The target is a stretch of G-protein-signaling modulator 2 from Clupeocephala: MESSCLDLALEGERLCKSGDYRVGVSFFESAIQVGTEDLQILSAIYSQLGNAYFHLQEYNKALEYHRHDLTLTRTIGDDLGEAKASGNLGNTLKLLGRYDEAVVCCQRHLDITRAMYDKVGHLLVVSQNNKDLF

The starting design is an 89-residue helical minibinder: DDDDDDDDEILEEFKFMVSVVLLNMFGVDRLEYIKIMRRAEDDPSSPEDILDFFEEILEKFGEDEDDPEKLEMLKEVIEMIEEFRKMLQ

Co-folded model of the target and the binder:
């Protein structure tokens, strides 16, 4: 069930926030096993697994999950998720000394983030003008 | 009917602005973000109720923020929510 998957993932997040990364990983893995049709939830679970493995100093696993996250965010058109995944992937690559790859990921993160802030500014201007029509 | 469709489009614009603020400006974890946004959509909610929820969330995240650029964007988004909510009544 989707809610069961999300409940397991949220418990995994709580455990990671308290410092219990290994137990948190087992909850995220159980959430994936239960499954979900909401690909944004699956993407967020991959993100958390990448972060948890990073804290466990299992950097190649962190890299694997951040790449899964990046691929999924692109597949579903989740630009905000792609920005987060690109940044996390870039940070993991920097730690691994793979700087040329890290630069590409960090640049992608910055490009998306700038575009998102520019769009917010545009929407604020447009909405201010439109309220005069109401 | 057309007014209802326009309200949905404007709500999606507010949802996008709130999402950028939460995810990019405040760095909210993506699972926490999903939980927040699902609460806005889980119950049958009027546009006013959704906007009230967005405003409450933005105010919560702004309570300890000192960066004047972040505070200015937060203020502008909140003010626009308040103006649109008045227009819905």
């Amino acid at each position: 069930m989707e809610s069961s998957c999300l409940d397991l993932a949220l418990e995994g997040e709580r455990l990671c926030k308290s410092g219990d990364y290994r137990v948190g990983v087992s909850f995220f893995e159980s959430a994936i096993q239960v499954g979900t049709e909401d690909l944004q939830i699956l993407s967020a679970i991959y993100s958390q697994l990448g972060n948890a493995y990073f804290h466990l100093q299992e950097y190649n696993k962190a890299l694997e999950y951040h790449r899964h996250d990046l691929t999924l965010t692109r597949t579903i058109g989740d630009d905000l998720g792609e920005a987060k995944a690109s940044g996390n992937l870039g940070n993991t690559l920097k730690l691994l000394g793979r700087y040329d790859e890290a630069v590409v990921c960090c640049q992608r993160h910055l490009d998306i983030t700038r575009a998102m802030y520019d769009k917010v500014g545009h929407l604020l201007v447009v909405s201010q003008n439109n309220k005069d029509l109401f | 009917d057309d007014d209802d469709d326009d309200d949905d489009e404007i709500l999606e614009e507010f949802k996008f602005m709130v999402s950028v603020v939460l995810l990019n400006m405040f760095g909210v974890d993506r699972l926490e973000y999903i939980k927040i946004m699902r609460r806005a959509e889980d119950d049958p909610s009027s546009p006013e109720d959704i906007l009230d929820f967005f405003e409450e969330i933005l105010e919560k995240f702004g309570e300890d923020e000192d960066d004047p650029e972040k505070l200015e964007m937060l203020k502008e988004v909140i003010e626009m929510i308040e103006e649109f909510r008045k227009m819905l009544q």

The site is mostly helical and has two parts. Binder helices 1 and 4 lie against a largely hydrophobic surface that includes target Leu80, Met116, Tyr117, Val120, Leu123 and Leu124. Binder helix 2 meets a more mixed surface, from target Leu10 and Ala44 to the charged Glu13, Asp69 and Lys84.

All structures and all gains or losses in binding here are computed predictions, unconfirmed by measurement. Each mutant is a set of binder edits made on the reference, the best design so far, and compared with it.

## Mutant 1: L31D + V77T + M80S

Binder Leu31 sits against target Ala9, Glu13, Ala44 and Gln48. On helix 4, Val77 and Met80 share target Leu124, and Met80 also reaches Ser127.

Predicted affinity falls sharply, and the complex cannot be modelled reliably. Burying a carboxylate beside target Glu13 is a plausible cause, but all three edits trade hydrophobic side chains for polar ones.

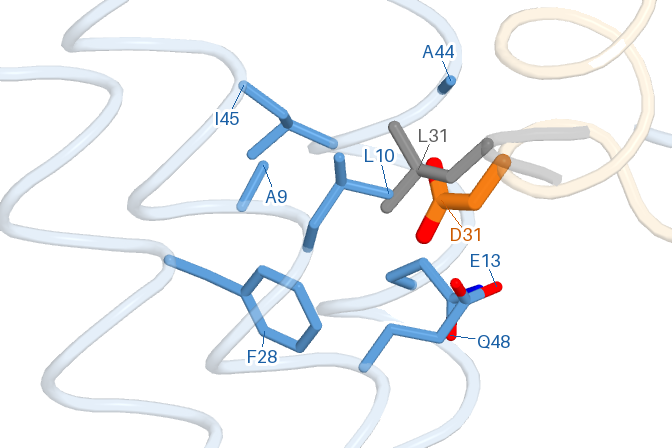
L31D laid onto the reference pose near target Ala9, Glu13, Ala44 and Gln48, with the old side chain gray, the new one orange and target residues blue. In every panel, a dashed line is a polar contact in that particular model; the discussion ignores those that don't recur across predictions.

## Mutant 2: F16E + R30Q

Binder Phe16 covers target Met116, Lys119 and Leu123. Arg30 forms a salt bridge with target Asp69, hydrogen bonds to Ser43 and lies along Ala44, Gly81 and Lys84.

The pair is predicted to be very harmful, and no dependable binding geometry emerges. Glutamate lacks the ring's surface and glutamine lacks arginine's charge, so both parts of the interface may suffer at once.

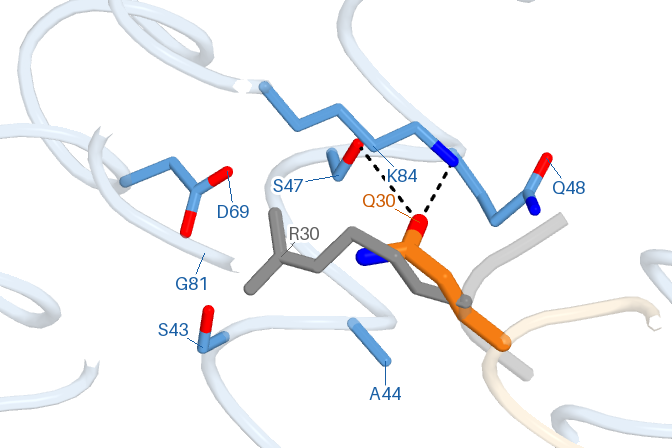
R30Q among target Ser43, Ala44, Asp69 and Lys84.

## Mutant 3: F16V + M25A + M87K

Besides Phe16, this changes binder Met25, which touches target Tyr117 and hydrogen bonds to it through the backbone, and Met87, which meets target Phe134.

Predicted affinity drops a long way. Val16 loses target Met116 and Ala25 only grazes Tyr117, while Lys87 still reaches Phe134. Binder Met17 also leaves target Val120, suggesting that the smaller side chains loosen helix 1.

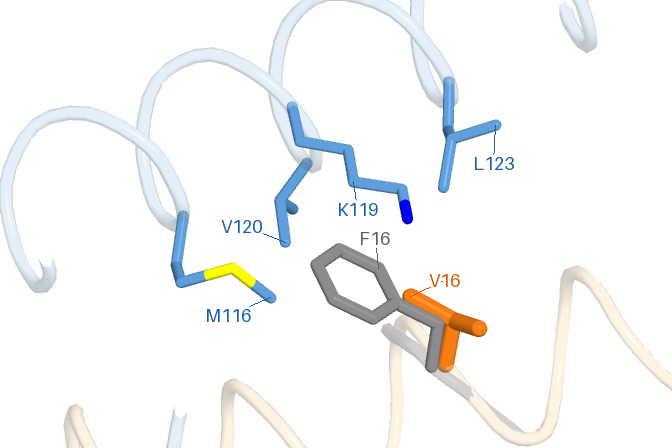
F16V beside target Met116, Lys119, Val120 and Leu123.

## Mutant 4: I10T + F16V

Binder Ile10 just brushes target Phe134, while Phe16 spans target Met116, Lys119 and Leu123.

These edits are predicted to be harmful. Thr10 has no lasting contact, and Val16 keeps only target Lys119. Since Ile10 contributed little contact, the missing ring is the likelier cause.

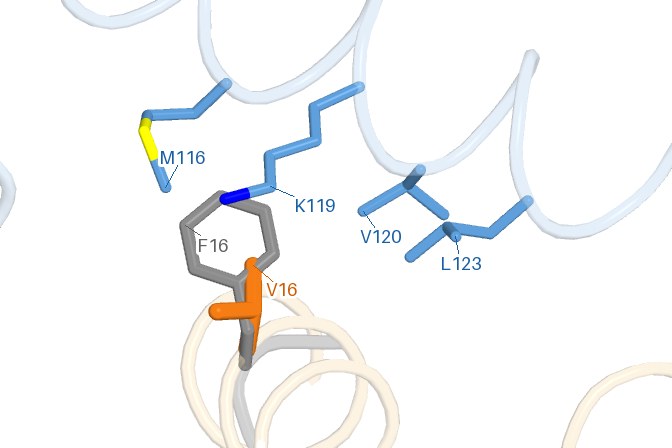
F16V with target Met116, Lys119 and Leu123.

## Mutant 5: D29K + R30L + K35M

Binder Asp29, in a loop, pairs with target Lys17 but also lies near the like-charged Glu13. Arg30 bridges to target Asp69, and Lys35 rests on target Leu10.

Predicted affinity falls. Lys29 makes only glancing contacts, and Met35 shifts to target Leu6. Leu30 keeps target Ala44 and Lys84 but cannot bond to Ser43 or Asp69. Giving up the salt bridges probably costs more than the added hydrophobicity returns.

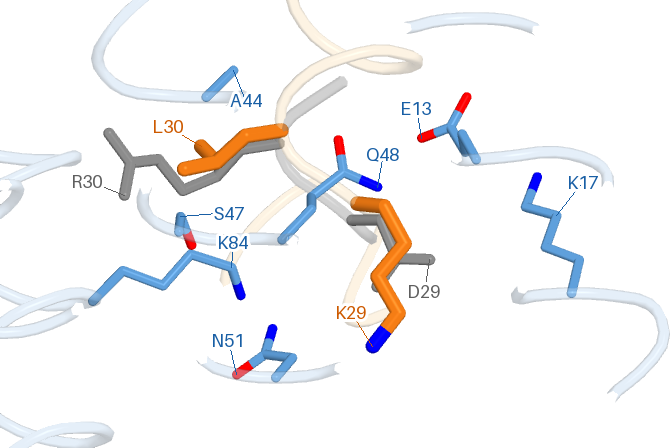
R30L and D29K near target Glu13, Lys17, Ala44 and Lys84.

## Mutant 6: F16L + E83Q

Binder Phe16 lies over target Met116, Lys119 and Leu123, and Glu83 on helix 4 lies against target Lys131.

The combination is predicted to be harmful. Gln83 keeps its contact and adds a hydrogen bond to target Ser127, but Leu16 reaches only Lys119. Hydrophobicity alone seems insufficient at position 16, where a broad ring covers more.

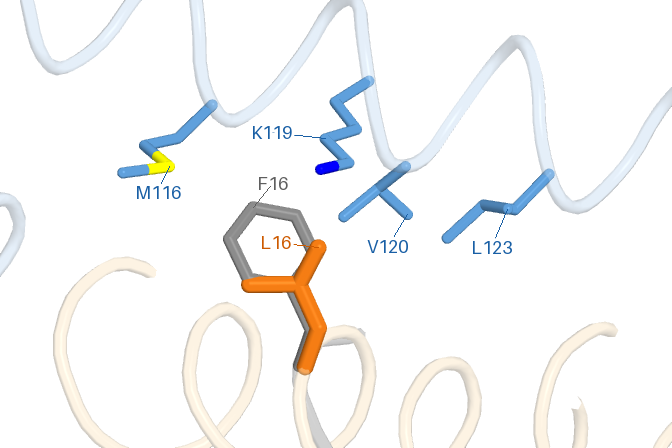
F16L facing target Met116, Lys119 and Leu123.

## Mutant 7: L23S + L31D

Binder Leu23 touches target Leu80, and Leu31 occupies the patch around target Ala9 and Ala44.

Predicted affinity plunges, with no trustworthy model of the complex. L31D is the edit shared with mutant 1, which strengthens the suspicion that this patch resists a negative charge, although L23S removes hydrophobic surface too.

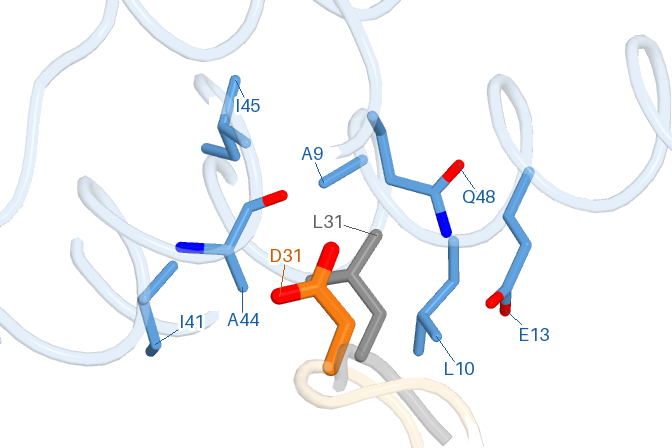
L31D placed on the reference pose among target Ala9, Glu13, Ala44 and Gln48.

## Mutant 8: F16E + K35V

Binder Phe16 has target Lys119 among its partners, and Lys35 leans on target Leu10.

Predicted affinity goes down. Val35 retains that contact, and Glu16 forms a salt bridge with target Lys119 but abandons Met116 and Leu123. An exposed ion pair is apparently poor payment for the ring's coverage. The milder loss than in mutant 2 hints that R30Q mattered there.

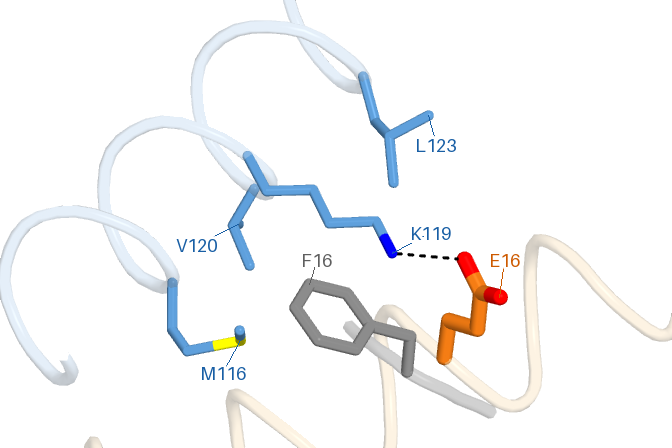
F16E next to target Met116, Lys119 and Leu123.

## Mutant 9: I34L + K35A

On helix 2, binder Ile34 contacts target Gln40 and Ile41, and Lys35 contacts target Leu10.

The edits are predicted to be harmless, with no real gain, so the reference stays. Leu34 and Ala35 keep the same partners. Position 34 seems to accept a similar hydrophobic residue, and the charge at 35 looks dispensable.

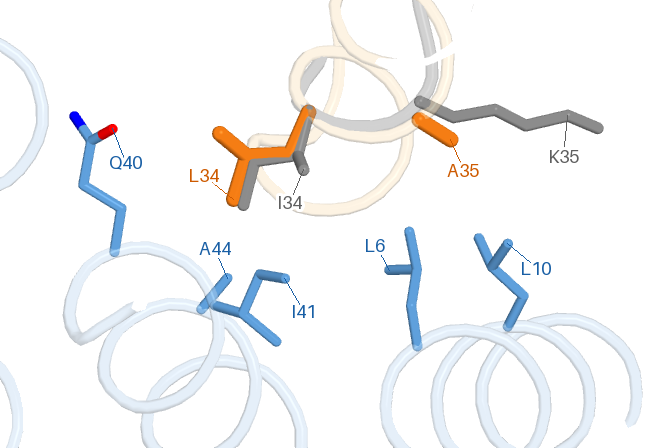
I34L and K35A near target Leu10, Gln40 and Ile41.

## Mutant 10: I10Q + N24L

Binder Ile10 has only its faint contact with target Phe134. Asn24, on helix 1, touches just target Tyr117.

Predicted affinity rises greatly, and this mutant becomes the reference, carrying both edits forward. Leu24 nestles among target Leu80, Thr113, Met116 and Tyr117, and binder Leu23 and Val28 gain backbone hydrogen bonds to target Lys84.

Gln10 makes no persistent contact, so the likely explanation is that leucine fills a mostly nonpolar pocket where an amide is poorly suited. The edits are not tested separately.

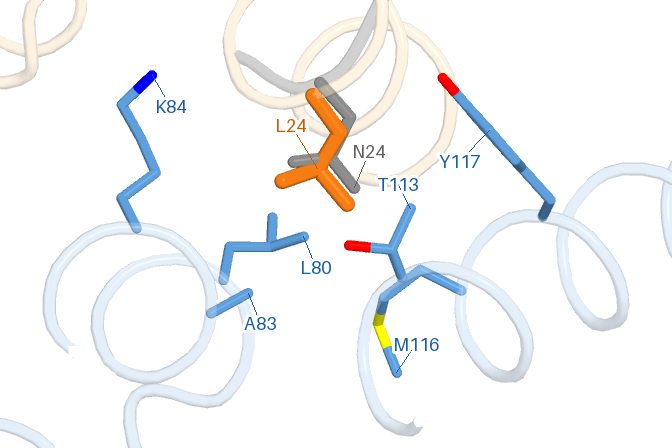
N24L among target Leu80, Thr113, Met116 and Tyr117.

## Mutant 11: F16Y + L31G + K35D

Binder Phe16 covers target Met116, Lys119 and Leu123. Leu31 now touches target Leu10 along with its earlier partners, and Lys35 also meets Leu10.

The set is predicted to be severely harmful. Tyr16 keeps target Met116 and Lys119 and trades Leu123 for Val120, whereas Gly31 and Asp35 hardly reach the target. Helix 2 is the likelier problem, since glycine both empties the leucine's space and tends to destabilize helices.

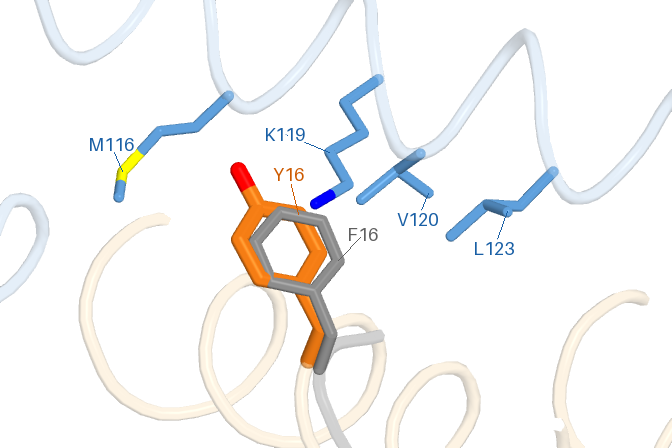
F16Y against target Met116, Lys119, Val120 and Leu123.

## Mutant 12: M17V + L24N

Binder Met17 spans target Val120, Leu123 and Leu124, and Leu24 fills the pocket by target Thr113.

Predicted affinity falls. Val17 no longer reaches target Leu124, Asn24 is back to Tyr117 alone, and binder Val28 loses its backbone bond to target Lys84. This supports the reading of mutant 10, though the shorter residue at 17 may share the blame.

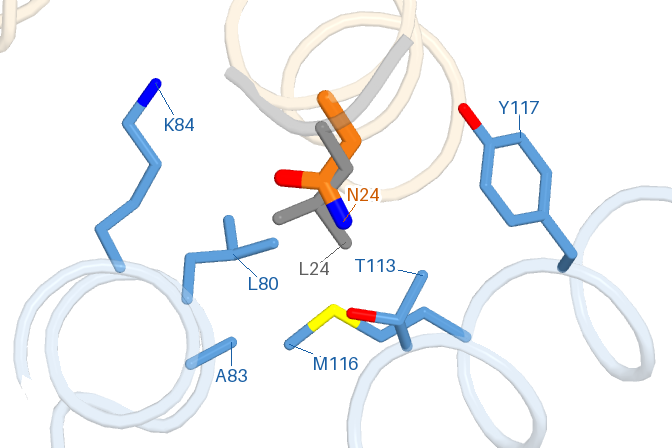
L24N by target Leu80, Thr113, Met116 and Tyr117.

## Mutant 13: S19Y + V20W

Binder Ser19 skims target Leu80, while Val20 sits among target Leu80, Met116, Tyr117 and Val120.

A large fall in affinity is predicted. Tyr19 hydrogen bonds to target Asp78 and meets Leu80, and Trp20 keeps all of valine's partners. However, binder Phe16, Met17 and Leu24 each lose contact with part of the hydrophobic surface. The bulky rings may prop helix 1 out of position.

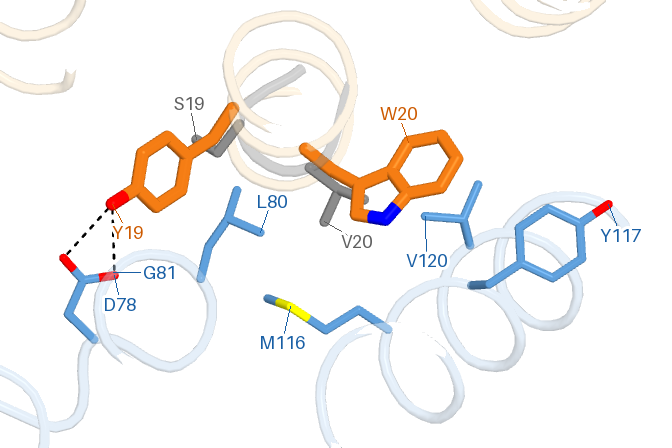
V20W and S19Y with target Asp78, Leu80, Met116, Tyr117 and Val120.

## Mutant 14: L31F + M73Q

Binder Leu31 lies among target Ala9, Leu10, Glu13, Ala44 and Gln48. Met73, on helix 4, contacts target Tyr117 and Val120.

The pair is predicted to be harmful. Phe31 stays engaged, exchanging target Gln48 for Ile45, but binder Lys35 loses target Leu10, and Gln73 scarcely meets its partners. Either crowding at 31 or a polar amide at 73 could be responsible.

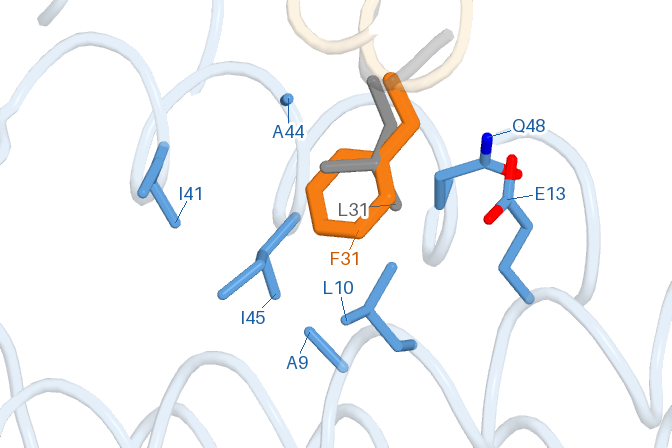
L31F among target Ala9, Leu10, Glu13, Ala44 and Ile45.

## Mutant 15: F16K + S19A + E32H

Binder Phe16 lies against target Lys119 and its hydrophobic neighbors, and Ser19 is at the edge of target Leu80. Glu32 pairs with target Lys17, close to target Glu13.

Predicted affinity declines. Lys16 gives up the ring's packing and puts a positive charge near target Lys119, Ala19 changes little, and His32 loses the salt bridge. Lost coverage and poorer electrostatics probably both contribute.

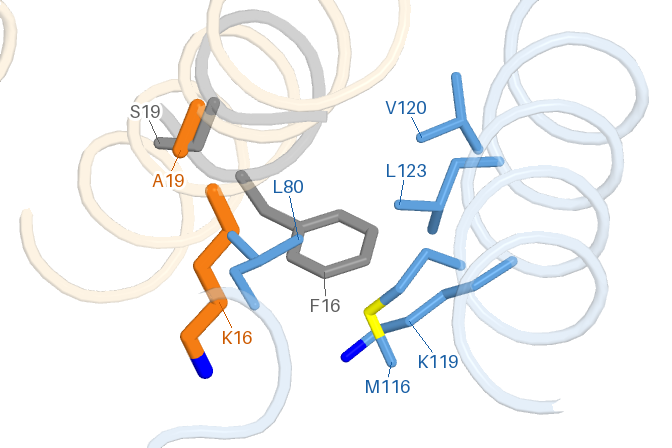
F16K and S19A near target Leu80, Met116, Lys119 and Leu123.

## Mutant 16: L24S + L31A + E83Q

Binder Leu24 and Leu31 fill hollows in opposite parts of the site, by target Tyr117 and Ala44 respectively. Glu83 touches target Lys131.

This is predicted to be very harmful, and the binder's placement becomes uncertain. Gln83 kept its contact in mutant 6, so shrinking both leucines is the more probable cause.

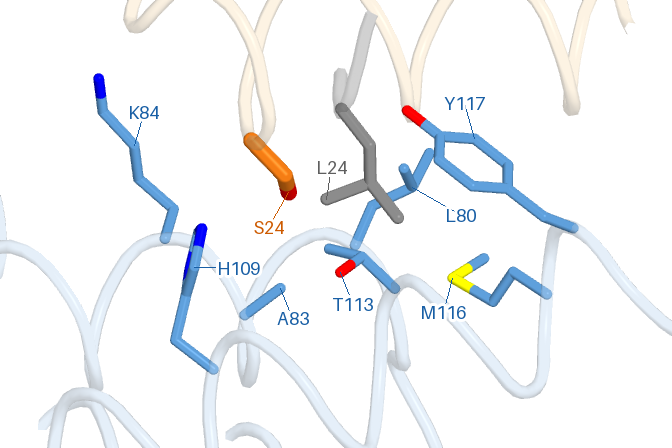
L24S near target Leu80, Thr113, Met116 and Tyr117.

## Mutant 17: S19M + R30L

Binder Ser19 lightly touches target Leu80, and Arg30 bonds to target Ser43 and Asp69.

Predicted affinity falls steeply. Met19 settles against target Leu80, but Leu30 retains only Ala44, and binder Leu23 loses its backbone bond to target Lys84. As in mutant 5, leucine seems unable to replace arginine's polar network. Met19 may also displace binder Val20, which leaves target Leu80.

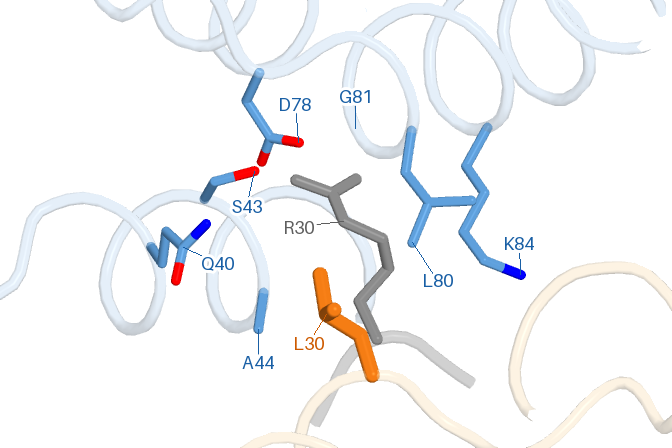
R30L near target Ser43, Ala44, Gly81 and Lys84.

## Mutant 18: M25D + F61Y + M80A

Binder Met25 touches target Tyr117 and bonds to it through the backbone. Phe61, on helix 3, has no regular target contact, and Met80 lies on target Leu124 and Ser127.

The edits are predicted to be helpful, and all three enter the reference. Asp25 still touches and hydrogen bonds to target Tyr117, Tyr61 stays out of the interface, and Ala80 has only marginal contact. These contacts do not explain the gain, and no single edit can be credited.

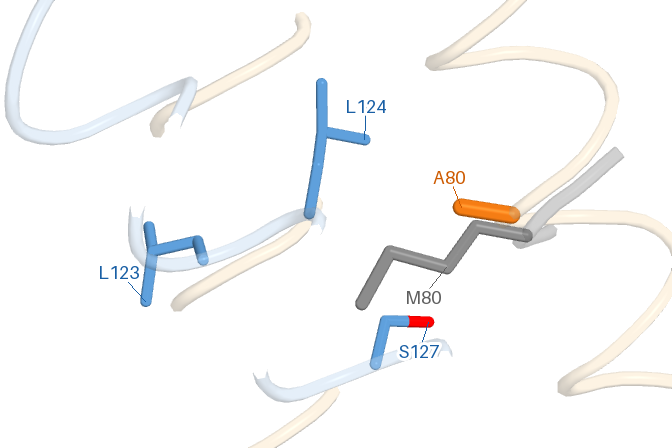
M80A opposite target Leu123, Leu124 and Ser127.

## The resulting design

Mutant 18 is the best overall. It carries I10Q + N24L + M25D + F61Y + M80A, with a confidently modelled interface and much higher predicted affinity than the start.

Its sequence is: DDDDDDDDEQLEEFKFMVSVVLLLDFGVDRLEYIKIMRRAEDDPSSPEDILDFFEEILEKYGEDEDDPEKLEMLKEVIEAIEEFRKMLQ

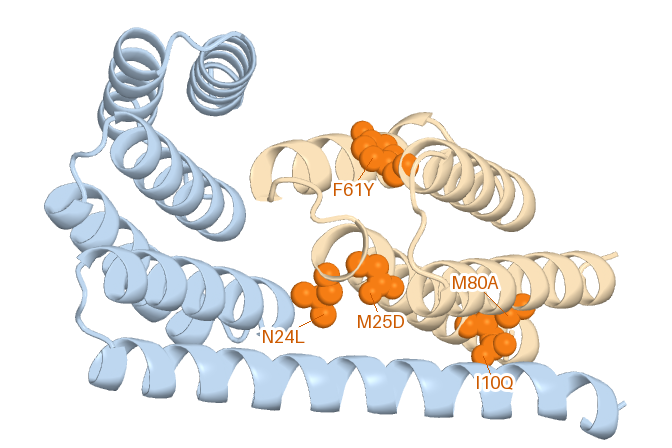
The whole final complex, with the target pale blue, the binder pale orange and side chains that differ from the start as orange spheres.

## What this target wants

The predictions favor a well-fitted hydrophobic face on binder helix 1. That means leucine at 24 for the pocket of target Leu80, Thr113, Met116 and Tyr117, and an aromatic ring at 16 over target Met116 and Lys119. Between them, they favor a long hydrophobic residue at 17 and compact ones at 19 and 20.

On binder helix 2, they favor Arg30 for target Asp69 and Ser43, and Leu31 for the patch around target Ala9 and Ala44. Binder Glu32 pairs with target Lys17, and Met73 on helix 4 adds hydrophobic cover to target Tyr117 and Val120. Binder positions 10, 34, 35 and 80 appear more flexible.

Edits always come in groups here, so these preferences are inferences. The predictions argue against charged or aliphatic replacements at 16, bulk at 19 and 20, small or polar residues at 24 and 31, and removing the positive charge at 30.